Engineer: Which surface does the binder cover on this RNA-binding protein from Sulfolobaceae?

Analyst: Two helical stretches and a loop with charged residues, met by the binder's first and third helices. All structures and binding changes here are computed predictions, not observations.

Engineer: The target sequence is MKINQAIISVFIHETEDYNKIVNTIESFFSPLISNSKKNVTTAQGHYGNKIIILEYRFDRKSGEQFFKIILEKIETSELMLILTTIDSHIDGSKLYLRFDKQYLIAEHRLVLKEGDDVIKCIISFNTSLENIKEEIKKLVNSRIMHSKL

The starting binder, our initial baseline, is RRRRRRRRRRERRQRLLRELVKALLRAFREAVEEFREDPDADPEEIVQRVFRKVAAGVEDPEALEVLREYQDFFADFFLEALLFFRERLRSR

Backbone model:
Amino acid sequence: MKINQAIISVFIHETEDYNKIVNTIESFFSPLISNSKKNVTTAQGHYGNKIIILEYRFDRKSGEQFFKIILEKIETSELMLILTTIDSHIDGSKLYLRFDKQYLIAEHRLVLKEGDDVIKCIISFNTSLENIKEEIKKLVNSRIMHSKL
Amino acid sequence: RRRRRRRRRRERRQRLLRELVKALLRAFREAVEEFREDPDADPEEIVQRVFRKVAAGVEDPEALEVLREYQDFFADFFLEALLFFRERLRSR
């Protein structure tokens, strides 16, 4: 599956444990995360509160491995949920995935979430939407057919 | 205000869809095992049975609405999967 770039980003509020969040993300995507460009910036919110913006950028080769890690670690039901609603996650050649930050921290699970307090993943593809849908479909089918469950 | 209400509805519908997906996958996995033992069974009947089983277990009217909304998608997916699986069994 051809990918131009992948970006993972998260907002970390000043009341949160920065090191715990960073360690969770980097551990989850280890060892690939070392092939990313890490950016940490601080922004001031509307009422003066500090927000840390943590971002990891993956180039073409590492971006393909990043997406592969997501597909390998995500539960079958969540993968099927992506497939079922995939048109709402696509904008042009980009796939937007939002995962619950707290489920990743507490349970190391990728759980789709609408709304705030998420880890945003943006994956820019160098292939058609139909090819992306087919790869996800094949993966779900393989998991269903080979599962003892 | 409208955006917050829309967002809450989308979040609820996503939770309902997630639970339906889990139920459908459980029912479908059982159907695959049955199909493995009887590959000549009618795949369309199997898919219909999966939907009847899941729908019978759903009491929430909004969950039934979500199931109906995505029913064609799930039916096409499951049918295609069974037909592909049958071809692999018959080619052994």

Binder F28, in helix 1, rests on target I144 and M145, while R29 only grazes the target. Would F28Y+R29W leave predicted binding unaffected?

Analyst: Yes, essentially, so the baseline stands. W29 reaches target S147 and K148, but Y28 and binder V32 lose target M145. Gains and losses may cancel.

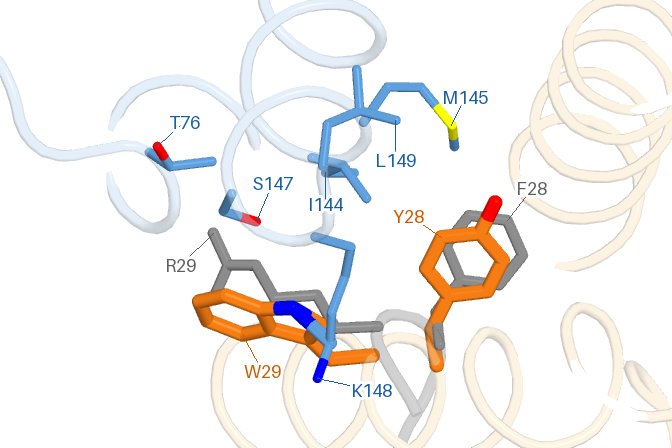
F28Y+R29W near target I144, M145, S147 and K148, with old side chains gray, new ones orange and target residues blue. In every panel, a dashed line is a polar contact in that particular model; the text goes by what most predictions agree on, which may be fewer bonds.

Engineer: Binder F51 in helix 2 and F84 in helix 3 have no steady target contact. Does F51M+F84D compromise predicted binding?

Analyst: No, it's an improvement, and becomes the baseline. M51 stays off the target and D84 only brushes target N141, so the contacts don't explain the gain.

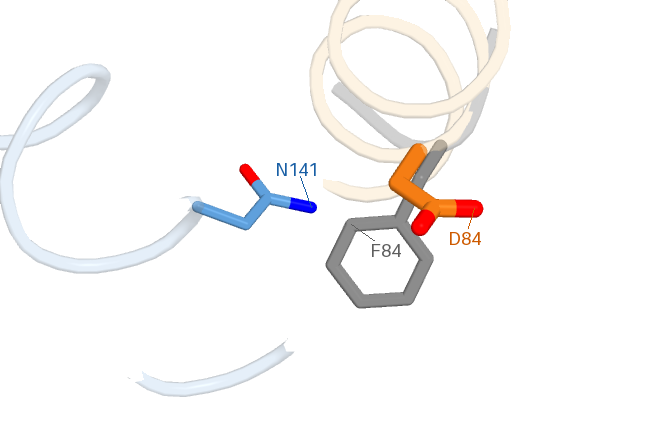
F84D beside target N141.

Engineer: Binder L25 sits against target T76, S77 and I144. F77, in helix 3, covers target M80, L83, K137, V140 and I144. Does L25I+F77N hold on more tightly in the model?

Analyst: Seemingly not; its grip stays similar, and the baseline remains. I25 keeps leucine's partners. N77 gives up the ring's packing but hydrogen-bonds to target N141, which may compensate.

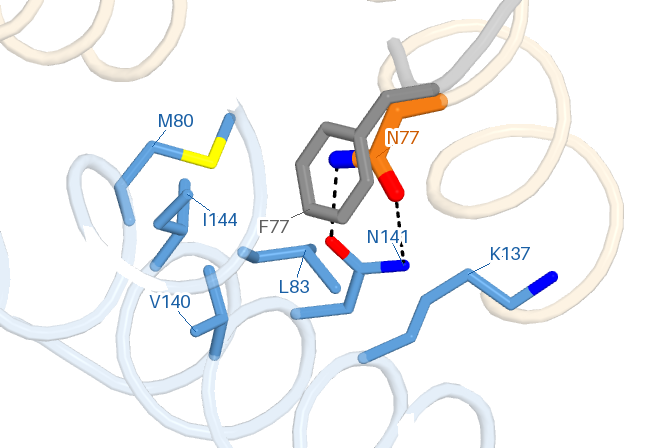
F77N among target M80, L83, K137, V140, N141 and I144.

Engineer: Binder A81 lies at the fringe of target N141 and M145. Would L25H+A81V, which also replaces the leucine on target T76, S77 and I144, leave predicted binding unaffected?

Analyst: No, it would drop sharply. V81 meets target N141, but H25 trades target S77 and I144 for M80, and binder F28 and V32 lose target M145. A polar ring may fit leucine's spot poorly.

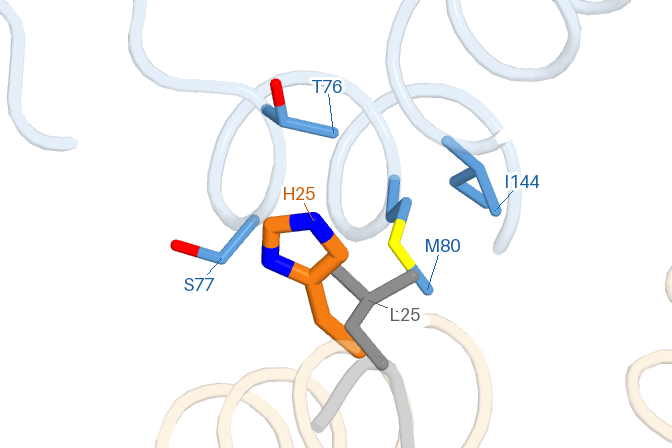
L25H with target T76, S77, M80 and I144.

Engineer: Binder E11 leans on target E114 in the loop. Does E11H+L25H, replacing that same leucine, compromise predicted binding?

Analyst: Yes, severely. H25 again loses target S77 and picks up M80. H11 scarcely reaches target E114, and binder R10 loses its salt bridge there. Two large drops sharing H25 make it the likely cause, though it never appears alone.

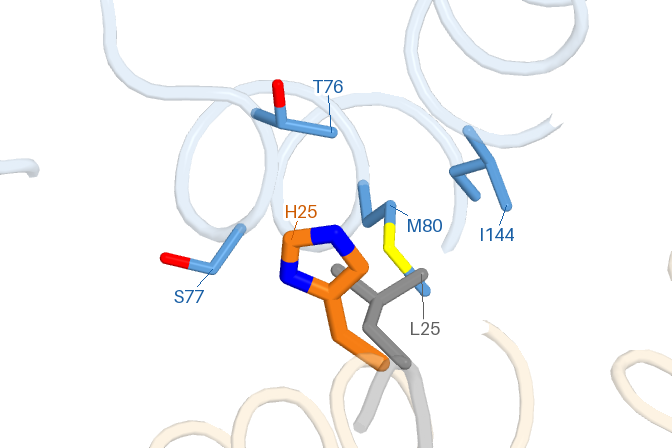
L25H beside target T76, S77, M80 and I144.

Engineer: Binder E80 forms a salt bridge with target K137, at the edge of the patch under F77. Does F77M+E80R hold on more tightly in the model?

Analyst: Seemingly not; its grip loosens. M77 keeps only target M80 and V140, and R80 has no lasting contact. Methionine covers less without adding a hydrogen bond, and arginine may be repelled by the lysine.

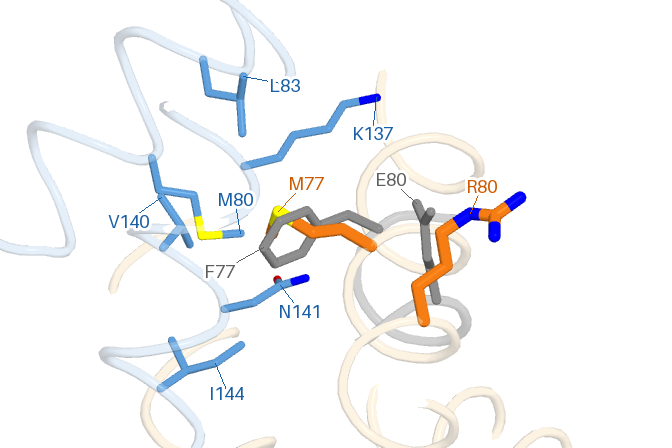
F77M+E80R near target M80, L83, K137, V140 and I144.

Engineer: Binder E11 touches target E114. Q14 lies along target L112, K113 and E114, hydrogen-bonding to the E114 backbone. Would E11K+Q14A leave predicted binding unaffected?

Analyst: No, it would drop. Neither new residue keeps a steady contact, and binder R7 loses target G115 and D116. Alanine is probably too short to reach the loop, and lysine forms no salt bridge to make up for it.

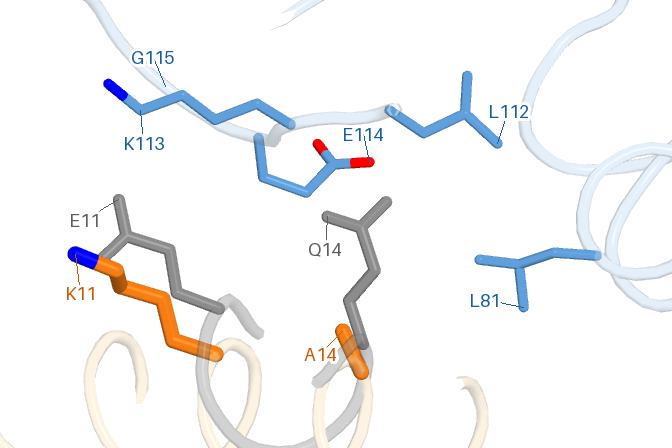
E11K+Q14A by target L112, K113, E114 and G115.

Engineer: Binder R7 touches target G115 and pairs with D116, while F28 covers target I144 and M145. Does R7E+F28A compromise predicted binding?

Analyst: No, it matches the baseline, which stays. E7 leaves the target and A28 merely skims target I144. Both old side chains may be dispensable, or a new hydrogen bond from binder R29 to target S147 may offset their loss.

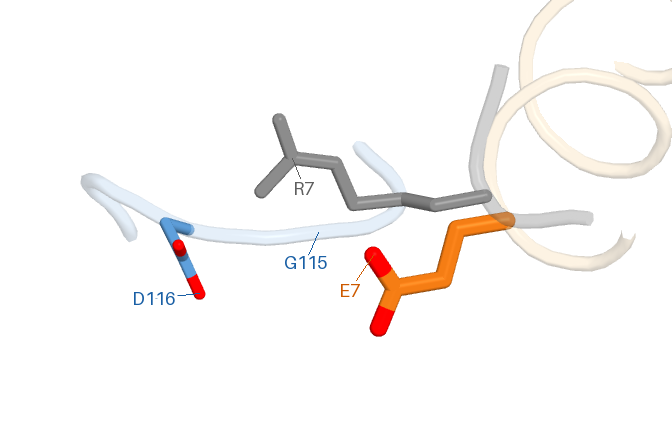
R7E near target G115 and D116.

Engineer: Binder Q14 has that backbone hydrogen bond to the loop, and R29 grazes target T76, R143 and I144. Does Q14L+R29E hold on more tightly in the model?

Analyst: Seemingly yes, and it becomes the baseline, retaining F51M+F84D. L14 loses the hydrogen bond but keeps target L112, K113 and E114 and adds L81, plausibly burying more nonpolar surface. E29 just brushes target I144 and K148, yet binder V32, R36 and F85 now engage that lysine. Removing a nearby positive charge may help, so either change could be responsible.

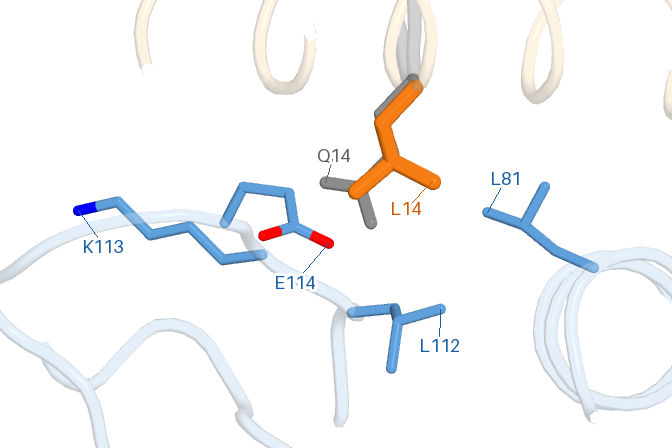
Q14L against target L81, L112, K113 and E114.

Engineer: Binder L14 now spans target L81 and the loop, and L25 still meets target T76, S77 and I144. Would L14R+L25M leave predicted binding unaffected?

Analyst: No, it would drop. R14 gains a salt bridge with target E114 but loses L81 and K113. M25 keeps leucine's partners and adds target M80. Lost nonpolar packing at 14 or a more flexible chain at 25 could explain it.

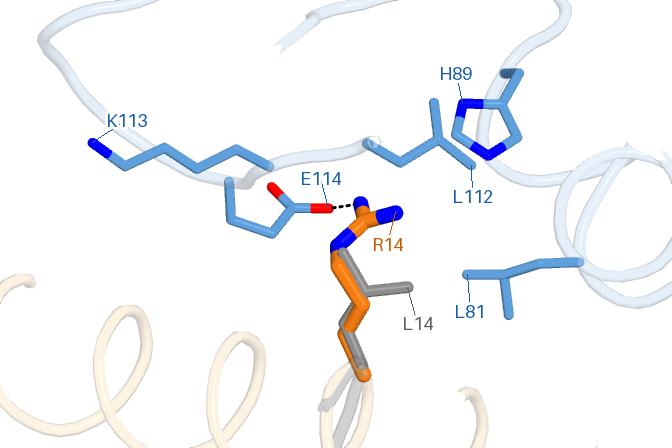
L14R near target L81, L112, K113 and E114.

Engineer: Binder R18 rests on target L81, forms a salt bridge with E78 and hydrogen-bonds to the L112 backbone. Does R18K+L25W, also replacing the leucine over target S77, compromise predicted binding?

Analyst: Yes, badly. K18 keeps target L81 and the hydrogen bond but loses E78. W25 shifts from target S77 to M80, as histidine does. Tryptophan may be too bulky, and the missing salt bridge may add to the cost.

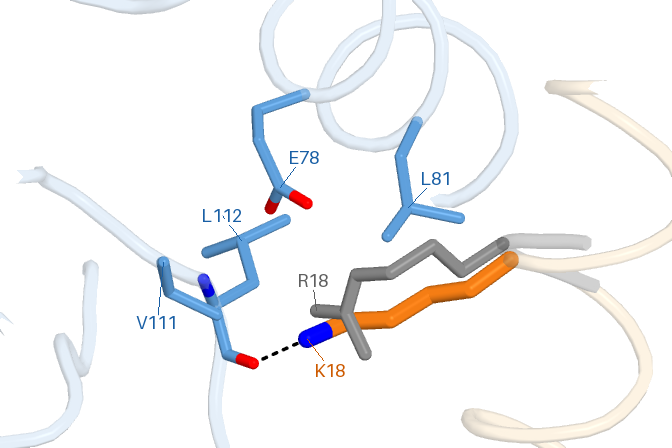
R18K with target E78, L81, V111 and L112.

Engineer: Binder R7 still pairs with target D116, and F77 covers the patch around target M80 and V140. Does R7Y+F77H hold on more tightly in the model?

Analyst: Seemingly not; its grip stays similar, so the baseline holds. Y7 keeps target G115 without the salt bridge. H77 touches target M80 and K137 and, like asparagine, hydrogen-bonds to N141, again suggesting that a polar contact can replace some packing.

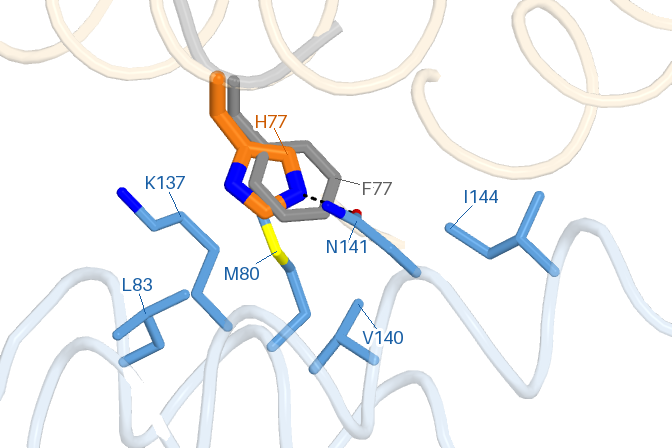
F77H among target M80, L83, K137, V140, N141 and I144.

Engineer: Binder R10 and E80 form salt bridges with target E114 and K137, respectively. Would R10N+E80N leave predicted binding unaffected?

Analyst: Yes, essentially, and the baseline is unchanged. Both asparagines fall almost out of reach. These bridges probably add little, as is common for charge pairs exposed to water.

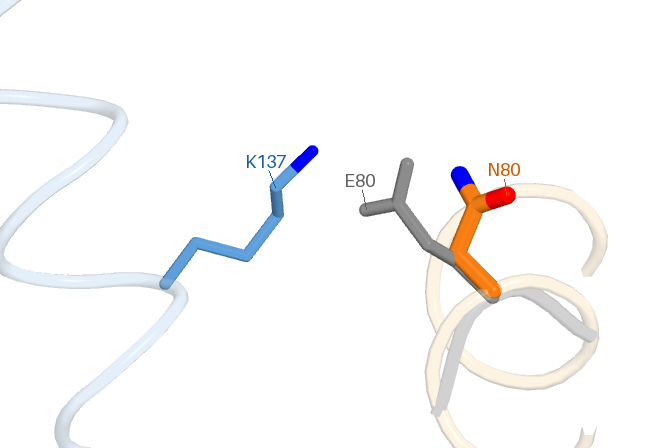
E80N beside target K137.

Engineer: Binder L25 and F77 both touch target I144, along with their other partners. Does L25D+F77M compromise predicted binding?

Analyst: Yes, heavily. D25 loses all of leucine's partners, instead touching target M80 and pairing with K148. M77 retains only target V140. A charge in leucine's largely nonpolar setting is probably costly, and thinner packing at 77 may compound it.

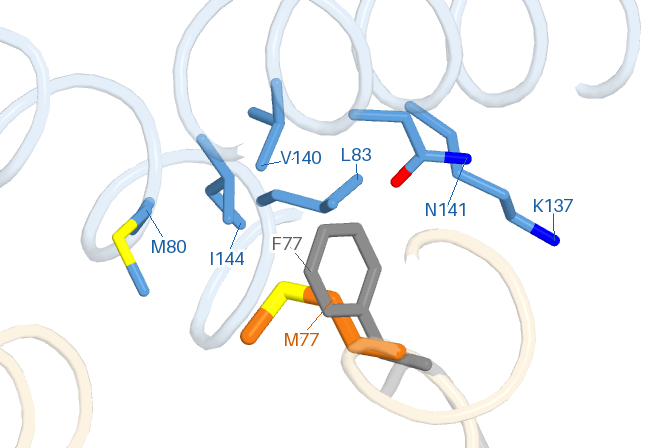
F77M near target M80, L83, K137, V140, N141 and I144.

Engineer: In helix 3, binder F74 lies on target M80 and T84, and L89 on target L149. Does F74D+L89V hold on more tightly in the model?

Analyst: Seemingly not; its grip loosens. D74 keeps target M80 and hydrogen-bonds to T84, but a carboxylate probably suits methionine poorly. The shorter V89 loses target L149, as does binder R88, while R36 and F85 lose target K148. Either site could account for the decline.

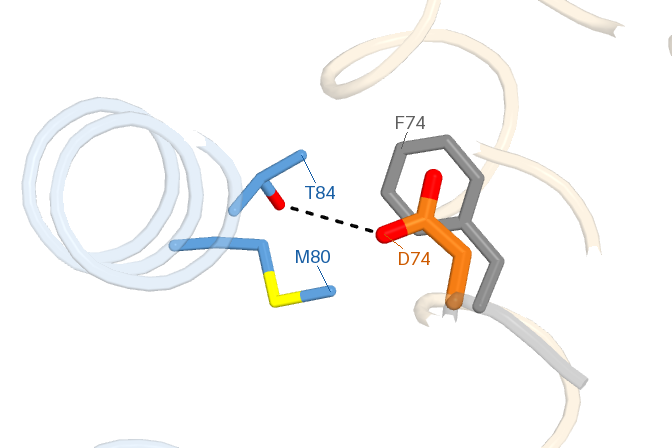
F74D with target M80 and T84.

Engineer: Which candidate is best overall, and what does this target want?

Analyst: The one carrying Q14L+R29E+F51M+F84D, predicted to bind better than the start, with a confidently modelled interface: RRRRRRRRRRERRLRLLRELVKALLRAFEEAVEEFREDPDADPEEIVQRVMRKVAAGVEDPEALEVLREYQDFFADFFLEALLDFRERLRSR

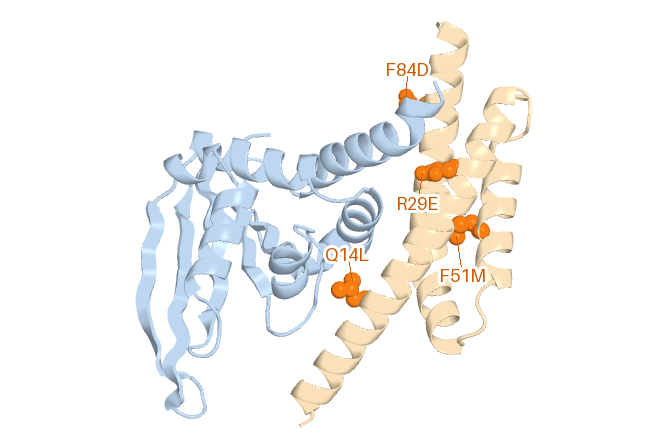
The whole final complex, with the target pale blue, the binder pale orange and side chains that differ from the start as orange spheres.

Analyst: Since the changes come in pairs, individual preferences are inferences. The predictions favor a compact, branched, nonpolar residue at binder 25, leucine or isoleucine, against target T76, S77 and I144. They favor leucine at 14, joining target L81 to the loop, and keeping R18 paired with target E78. F74 on target M80 and T84 and L89 on target L149 also seem worth keeping, as do E29, M51 and D84, whose roles are unclear.

Binder 77 accepts phenylalanine for packing, or asparagine or histidine for a hydrogen bond to target N141. The ring at 28 and the salt bridges from 7, 10 and 80 look replaceable. The predictions weigh against rings or an acid at 25, alanine or arginine at 14, methionine at 77, aspartate at 74 and a positive charge facing target K137.